User: The target is Alba, a DNA/RNA-binding protein from Ignicoccus.

Target sequence: MTKEVIVVRDKPVSEYVLNAVVAFNSGAEEVEIVGRGRYISKAVVVFNRLRERLEETLKVVNVEIGSEESRRGRPVAYIKIRVTQGL

Starting nanobody, numbered sequentially: QVQLQESGGGLVQAGGSLRLSCAASGQTFNLIDMGWFRQAPGKEREFVALIVLRRGRTYYADSVQGRFTISRDNAETTVYLQMNSLKPEDTAVYYCAAYVRRPGPSFGYERYWGQGTQVTVSS

This is the structural model for those sequences.
């Protein structure tokens, strides 16, 4: 199963949304929108904007929230929103 | 490799119309999407419109929805941007973009840019 992972950071929301659309158009079966730390809320914004553009064809496969260890050994909160595009 | 040739830019008065064209050439057999971006002075390049070449589905930035229409030729290697009800805020260099499926077993694409065409909307 092909999956594109989009890690949300400082680029504009519209660019992440476009990247998700292009990924689906080029054959990705799923897109995973990832936000860590201060980027969690922005990842949700990217997801909401993507949902607005794809409407009923976008389906949420899974939403995972949690913490993972950073390279510096500290826990970092995250969200991972995994979506697919229906027929 | 894919080469993109834009045309159709120019000076137009507010409320007017302009039609941009972008022709793709080279290795176009894996061409998936084409679209338009624009960059005004002092601003970042922003998305304008995208068309899925084989299926014709279109996507627009909110700022141009209802005023701009992207379309394609029958050969699916040329796209057009019909720009109606132009505003001074639409003044920018307009860049054609093409998305080509990367060969191989993995998912992926390459993005190619044109050289840009100036659109100036006077009040």
């Amino acid at each position: 199963m092909t999956k594109e992972v989009i890690v949300v950071r400082d680029k504009p929301v519209s660019e992440y949304v476009l990247n998700a659309v292009v990924a689906f158009n080029s054959g990705a079966e799923e897109v995973e929108i990832v936000g860590r730390g201060r980027y969690i809320s922005k990842a949700v914004v990217v997801f909401n904007r993507l949902r607005e553009r794809l409407e009923e064809t976008l389906k949420v496969v899974n939403v995972e929230i949690g913490s993972e260890e950073s390279r510096r050994g500290r826990p970092v909160a995250y969200i991972k929103i995994r979506v697919t595009q229906g027929l | 490799q894919v080469q993109l040739q834009e045309s159709g830019g120019g000076l137009v008065q507010a409320g007017g119309s302009l039609r941009l064209s972008c022709a793709a050439s080279g290795q176009t057999f894996n061409l998936i999407d084409m679209g338009w971006f624009r960059q005004a002075p002092g601003k970042e390049r922003e998305f304008v419109a995208l068309i899925v070449l084989r299926r014709g589905r279109t996507y627009y930035a909110d700022s141009v929805q209802g005023r701009f229409t992207i379309s394609r030729d029958n050969a699916e290697t040329t796209v057009y941007l019909q720009m109606n009800s132009l505003k001074p805020e639409d003044t920018a260099v307009y860049y054609c973009a093409a998305y080509v499926r990367r060969p191989g077993p993995s998912f992926g694409y390459e993005r190619y840019w044109g050289q840009g065409t100036q659109v100036t909307v006077s009040s």

Reply: All structures and outcomes here are computed predictions, untested by experiment.

User: The first trial changes the binder's Ile32 to Pro, Asp33 to Lys and Arg57 to Gly. Is that predicted to be harmful or helpful?

Reply: Harmful, apparently. In CDR1 of the starting design, Ile32 rests against Alba's Asn25 and Ser26, and Asp33 hydrogen-bonds to that asparagine. Arg57 in CDR2 only grazes the target. The variant cannot be placed reliably. A stiffened backbone, a reversed charge or a looser CDR2 could each be responsible, so the starting design remains the template.

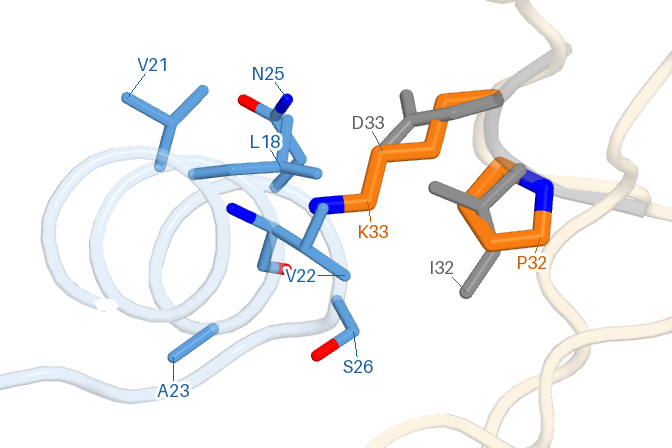
Ile32 to Pro and Asp33 to Lys, overlaid on the earlier pose near Alba's Asn25 and Ser26, with old side chains gray, new ones orange and target residues blue. Only one of the repeated predictions is pictured each time, with dashes for its possible hydrogen bonds; a bond that most other predictions lack is treated as absent in the text.

User: Would Leu50 to Met bind weaker than the template, or stronger?

Reply: Weaker, the prediction suggests. Leu50 in CDR2 lies against Leu18 on a target helix, and with methionine no dependable pose emerges. Both are hydrophobic, but the longer, more flexible side chain may fit poorly among its present neighbours.

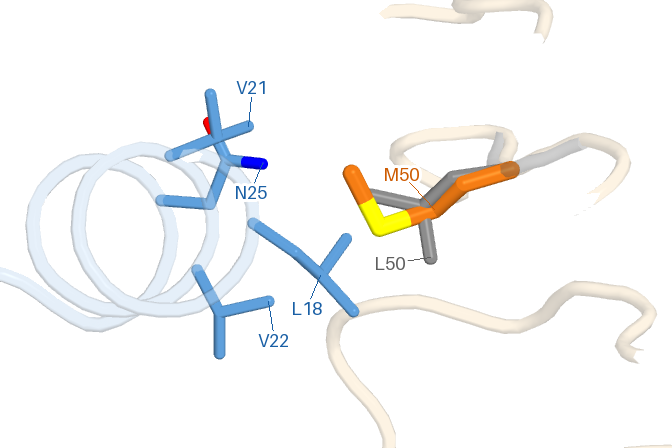
Leu50 to Met, overlaid on the earlier pose beside Alba's Leu18 and Val21.

User: Is predicted binding enhanced by Tyr59 to His?

Reply: No, diminished. Tyr59 in CDR2 covers Alba's Val21 and Leu54, while the histidine variant finds no convincing placement. A smaller, more polar ring may give up that hydrophobic contact without supplying a replacement.

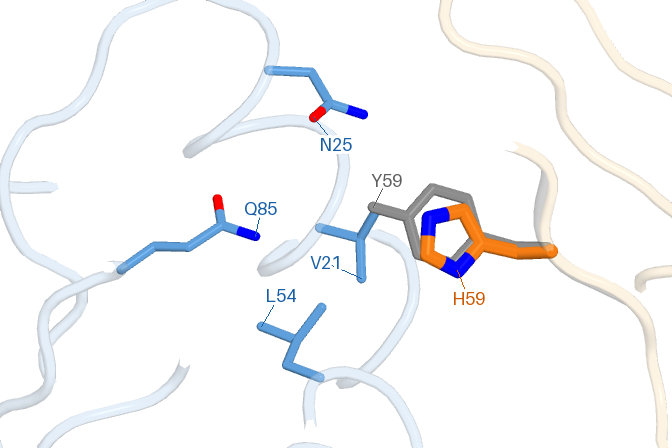
Tyr59 to His, overlaid on the earlier pose near Alba's Val21 and Leu54.

User: Categorise the expected effect of Tyr99 to Phe: affinity-enhancing, affinity-reducing or affinity-neutral.

Reply: Affinity-reducing, as modelled. Tyr99 in CDR3 leans on Alba's Val22, and the variant's pose is uncertain. Only a hydroxyl is removed, and it has no evident hydrogen bond to the target, so the contacts leave this loss unexplained.

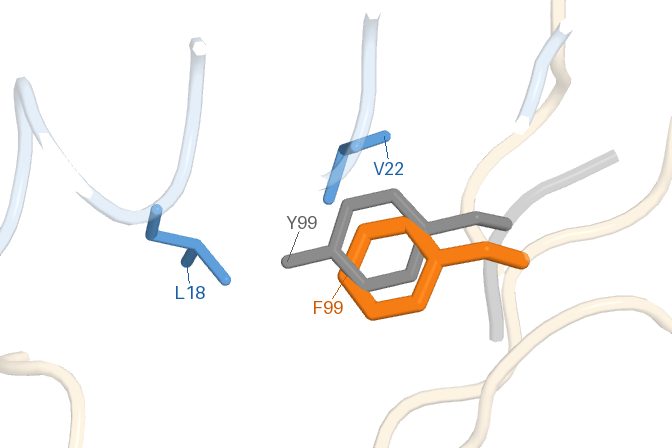
Tyr99 to Phe beside Alba's Leu18 and Val22.

User: Does Arg57 to Phe look harmful or helpful?

Reply: Helpful, by the prediction, and it enters the template. The arginine skims Alba's Arg53, Leu54, Thr57 and Gln85, whereas the phenylalanine only brushes Arg53. The binder's Val52 gains contact with Alba's Asn25, and its Tyr59 leaves Alba's Leu54. These shifts hardly explain the gain, though removing a positive charge near a target arginine may ease repulsion.

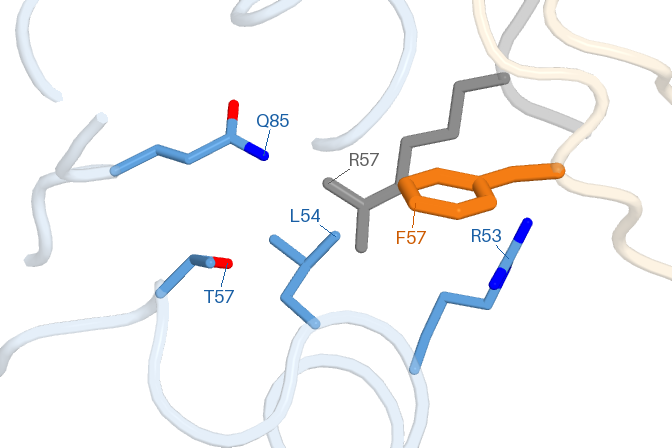
Arg57 to Phe near Alba's Arg53, Leu54, Thr57 and Gln85.

User: Would Arg55 to Glu with Phe107 to Val bind weaker than this template, or stronger?

Reply: Much weaker, in all likelihood, as the modelled complex loses any reliable arrangement. Arg55 in CDR2 has no lasting target contact in the template, while Phe107 in CDR3 sits on Alba's Thr2, Gly27 and Ala28. The trial cannot separate the charge reversal from the loss of the ring.

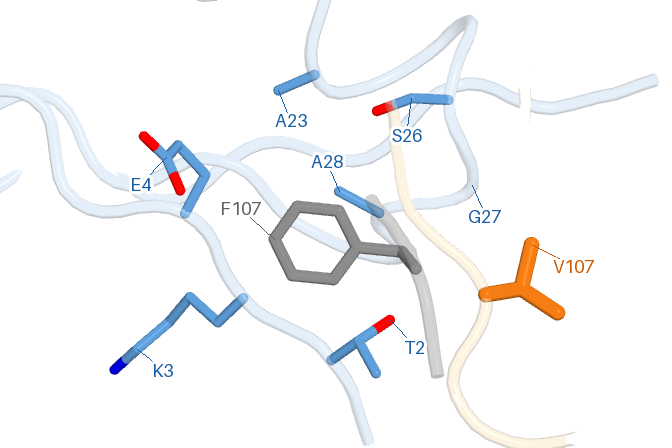
Phe107 to Val, overlaid on the earlier pose near Alba's Thr2, Gly27 and Ala28.

User: Do Ile32 to Leu, Asp33 to Ala and Val52 to Asn together enhance predicted binding?

Reply: No, it is greatly diminished. All three original residues touch Alba's Asn25, with Asp33 supplying a hydrogen bond and Ile32 also reaching the target's Ser26. The variant has no trustworthy pose. Changing branching, size and polarity at once around one target residue may be too disruptive, but no single substitution can be blamed.

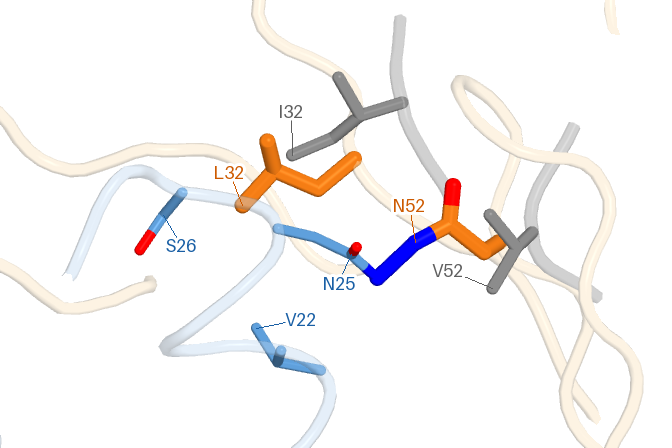
Ile32 to Leu and Val52 to Asn near Alba's Val22, Asn25 and Ser26.

User: How would you categorise Tyr59 to Gln with Gly108 to Asn for predicted affinity?

Reply: Strongly affinity-reducing, as computed. In this template Tyr59 lies against Alba's Val17, Leu18 and Arg53, and Gly108 in CDR3 makes a backbone-to-backbone hydrogen bond with the target's Ser26. No credible pose remains. A side chain at 108 could crowd that close approach, although losing the tyrosine may also matter.

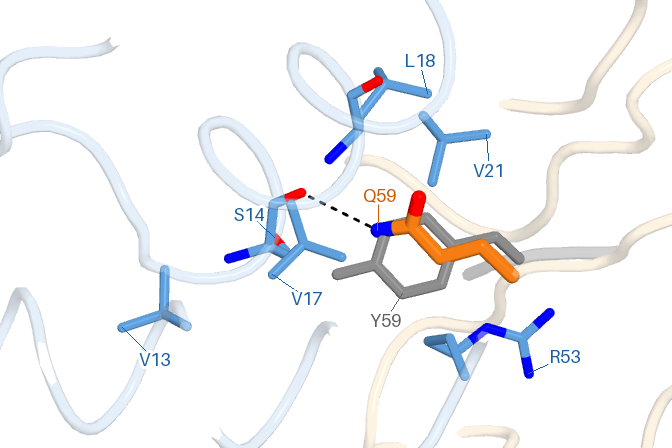
Tyr59 to Gln near Alba's Val17, Leu18 and Arg53.

User: Next come Asp33 to Val, Leu50 to Met and Phe107 to Val. Harmful or helpful?

Reply: Helpful in the prediction, so all three join the template. Position 33 trades its hydrogen bond with Alba's Asn25 for nonpolar contact with Val22. Met50 keeps the target's Leu18 and also reaches Val21, and Val107 retains the phenylalanine's contacts with Alba's Thr2, Gly27 and Ala28. The binder's Phe57 now settles against Alba's Val21 and Leu54.

Fuller coverage of the helix's hydrophobic face is a plausible cause, though the credit is shared. Met50 alone fares worse in the starting design, so its effect seems to depend on its surroundings.

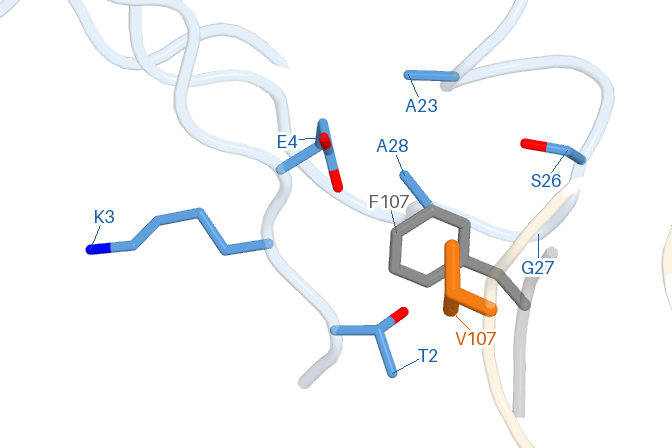
Phe107 to Val beside Alba's Thr2, Gly27 and Ala28.

User: On this template, would Tyr99 to Phe bind weaker or stronger?

Reply: Weaker again, the prediction indicates. Either ring touches Alba's Val22, but the backbone hydrogen bond with the target's Ser26 shifts: the binder's Gly108 loses it and its Arg101 gains one. The substitution may subtly change how CDR3 sits, so Tyr99 stays.

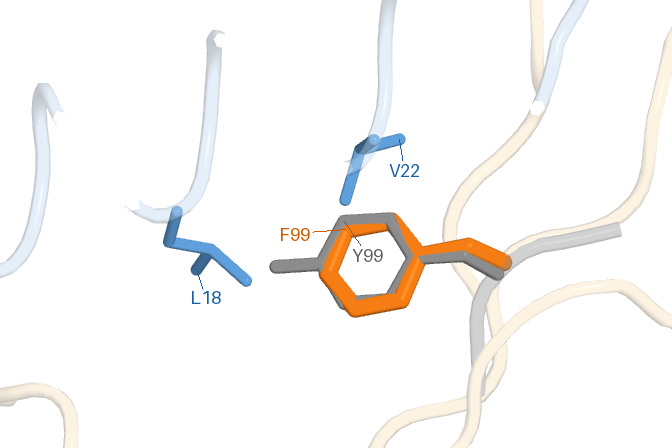
Tyr99 to Phe next to Alba's Leu18 and Val22.

User: Is modelled binding enhanced by Thr58 to Pro?

Reply: No, diminished. The backbone of Thr58 in CDR2 hydrogen-bonds to Alba's Arg53, which proline merely grazes. The binder's Phe57 also loses Alba's Val21 and Leu54, and its framework Phe47 loses Alba's Glu15. Proline's ring restricts the backbone and probably pulls the neighbouring residues out of position.

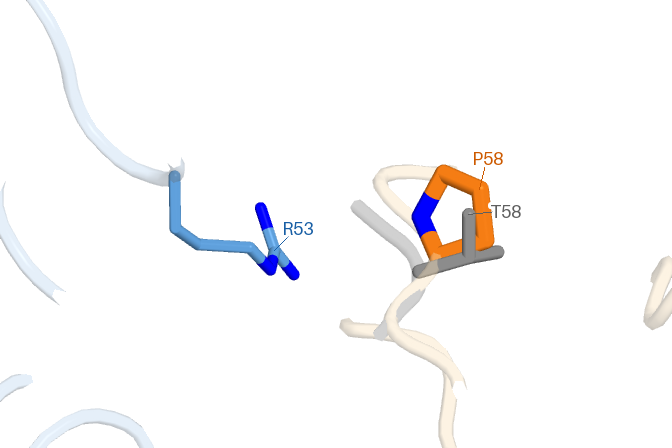
Thr58 to Pro beside Alba's Arg53.

User: Is Gly108 to Thr expected to be affinity-enhancing, affinity-reducing or affinity-neutral?

Reply: Sharply affinity-reducing, by the prediction. Glycine's backbone bond to Alba's Ser26 disappears, and threonine makes no stable target contact. The binder's Val107 shifts from Alba's Gly27 to Ser26, and its Phe47 loses Alba's Glu15. Together with the trial containing Asn108, this suggests that the loop needs glycine's small size or backbone freedom.

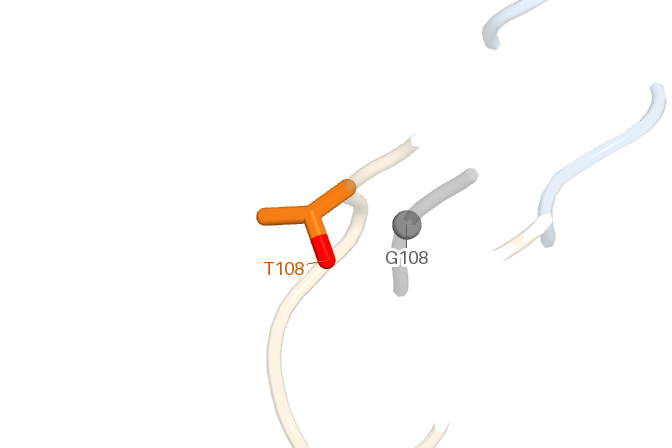
Gly108 to Thr, with no target residue close enough to be drawn.

User: Are Tyr59 to Asn and Tyr109 to Asn, taken together, harmful or helpful?

Reply: Helpful, as modelled, and both are carried into the template. Tyr59 rests on Alba's Ser14, Val17 and Arg53, while Asn59 keeps Val17 and hydrogen-bonds to the backbone of Ser14. In CDR3, position 109 exchanges contact with Alba's Val22 for a hydrogen bond to Ser26. The binder's Tyr99 also gains the target's Leu18.

Short amides seem to suit the polar groups at either end of the helix, though neither substitution is isolated. Histidine and glutamine at 59 appear in poorer variants of earlier templates, so polarity alone is probably not enough.

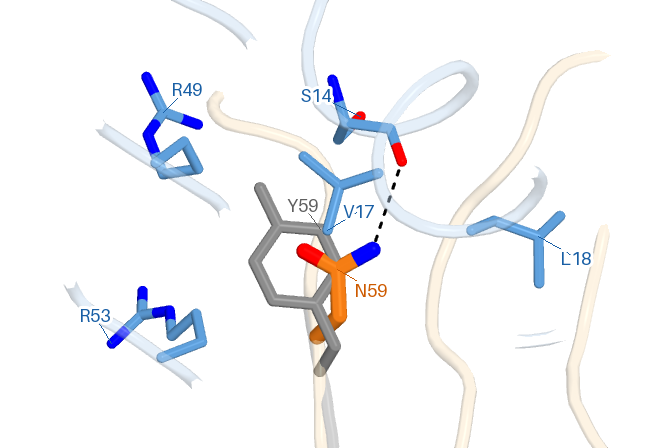
Tyr59 to Asn near Alba's Ser14, Val17 and Arg53.

User: Would Arg55 to Glu with Tyr99 to Trp bind weaker or stronger?

Reply: Far weaker, according to the prediction, with no settled pose. In the template, Arg55 just reaches Alba's Thr57 and Gln85, and Tyr99 covers its Leu18 and Val22. The bulkier ring could be at fault, but Glu55 has now appeared in two large losses, which casts suspicion on the charge reversal.

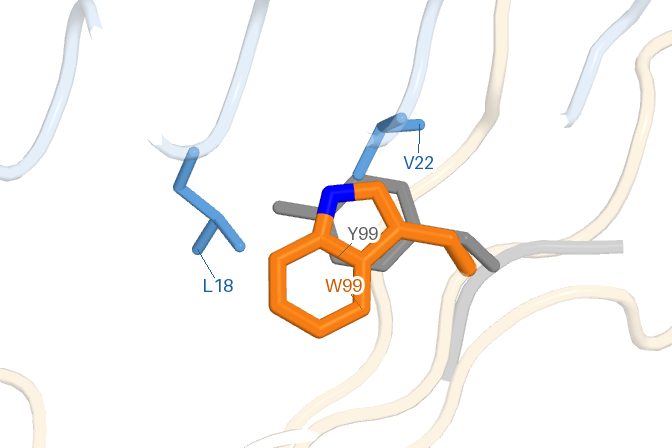
Tyr99 to Trp beside Alba's Leu18 and Val22.

User: Is predicted binding enhanced by Phe57 to Trp, Asn59 to Asp and Ser106 to Tyr?

Reply: No, it falls steeply. Trp57 keeps the contacts with Alba's Val21, Arg53 and Leu54 and adds a hydrogen bond to the Arg53 backbone. Asp59 gives up the target's Ser14 and Val17 for a salt bridge with Arg53. In CDR3, Tyr106 loses serine's faint touch on Alba's Ser26, and Val107 loses Alba's Ala28. These changes do not readily explain so large a drop, and new polar bonds evidently do not guarantee a better design.

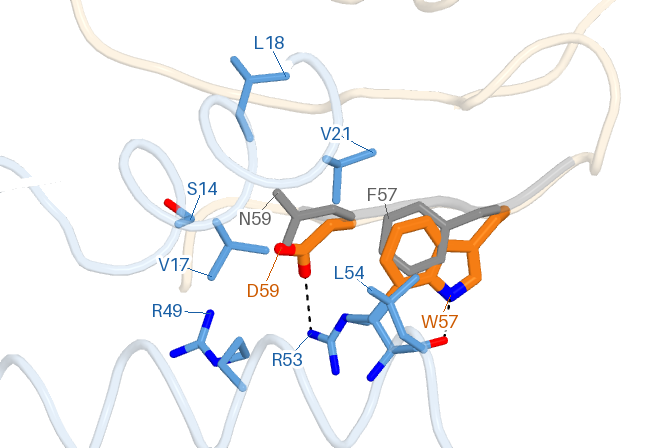
Phe57 to Trp and Asn59 to Asp near Alba's Ser14, Val21, Arg53 and Leu54.

User: Categorise the predicted effect on affinity of Asn59 to Asp with Tyr99 to Trp.

Reply: About affinity-neutral, as computed, so the template stands. Asp59 again swaps Alba's Ser14 and Val17 for the Arg53 salt bridge, and Trp99 touches the target's Leu18 and Val22 as tyrosine does. Unless their effects cancel, both are tolerated. That points to Glu55, and to Trp57 or Tyr106, as the likelier causes of the previous two losses.

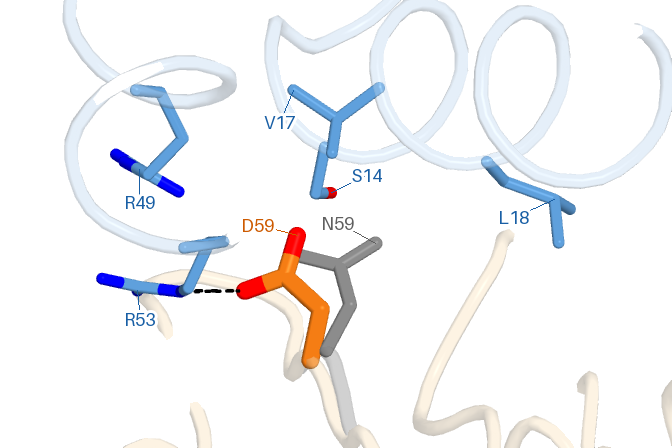
Asn59 to Asp near Alba's Ser14, Val17 and Arg53.

User: Are Ile32 to His, Met50 to Ala and Tyr99 to Leu harmful or helpful together?

Reply: Very harmful, the prediction suggests, and the variant cannot be positioned with any certainty. In the template, Ile32 meets Alba's Asn25 and Ser26, Met50 its Leu18 and Val21, and Tyr99 its Leu18 and Val22. Shrinking two side chains over the hydrophobic patch probably leaves it poorly covered, though the histidine may contribute.

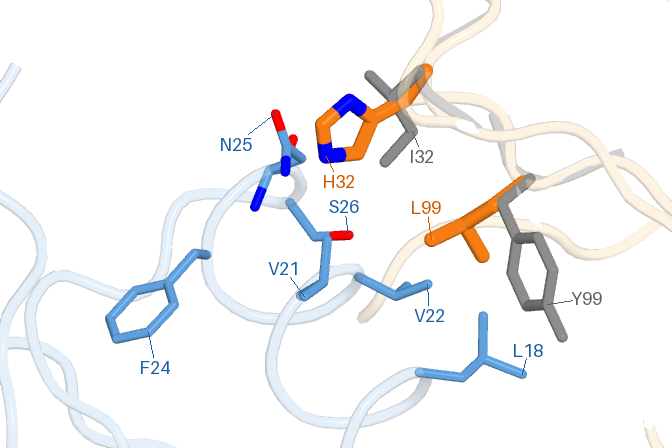
Ile32 to His and Tyr99 to Leu, overlaid on the earlier pose near Alba's Leu18, Val22, Asn25 and Ser26.

User: Which design comes out best, and what does this target want from a binder?

Reply: The best carries Asp33 to Val, Leu50 to Met, Arg57 to Phe, Tyr59 to Asn, Phe107 to Val and Tyr109 to Asn. It is predicted to bind far better than the starting design, with moderate confidence in the interface.

Final sequence: QVQLQESGGGLVQAGGSLRLSCAASGQTFNLIVMGWFRQAPGKEREFVAMIVLRRGFTNYADSVQGRFTISRDNAETTVYLQMNSLKPEDTAVYYCAAYVRRPGPSVGNERYWGQGTQVTVSS

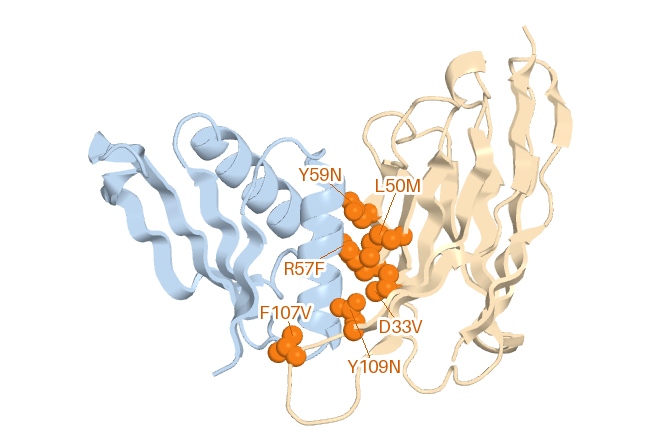
The final complex, with Alba pale blue, the binder pale orange and side chains that differ from the start as orange spheres.

The predictions favor hydrophobic and aromatic cover for Alba's Leu18, Val21 and Val22, supplied by the binder's Val33, Met50, Phe57 and Tyr99 and its framework Phe37 and Phe47. Phe57 also reaches the target's Arg53 and Leu54, Ile32 sits against its Asn25 and Ser26, and the compact Val107 suffices for its Thr2, Glu4, Gly27 and Ala28.

Around that core they favor small partners for polar groups: the binder's Asn59 for the backbone of Alba's Ser14, Gly108 and Asn109 for Alba's Ser26, and framework Asp62 for a salt bridge with Alba's Arg49. Aspartate at 59 and tryptophan at 99 appear acceptable as a pair.

They disfavor a side chain at binder position 108, proline at 58 and phenylalanine at 99. On the less certain evidence of combined substitutions, they also argue against glutamate at 55, replacing Ile32, adding bulk at 57 and 106 together, and shrinking the side chains at 50 and 99.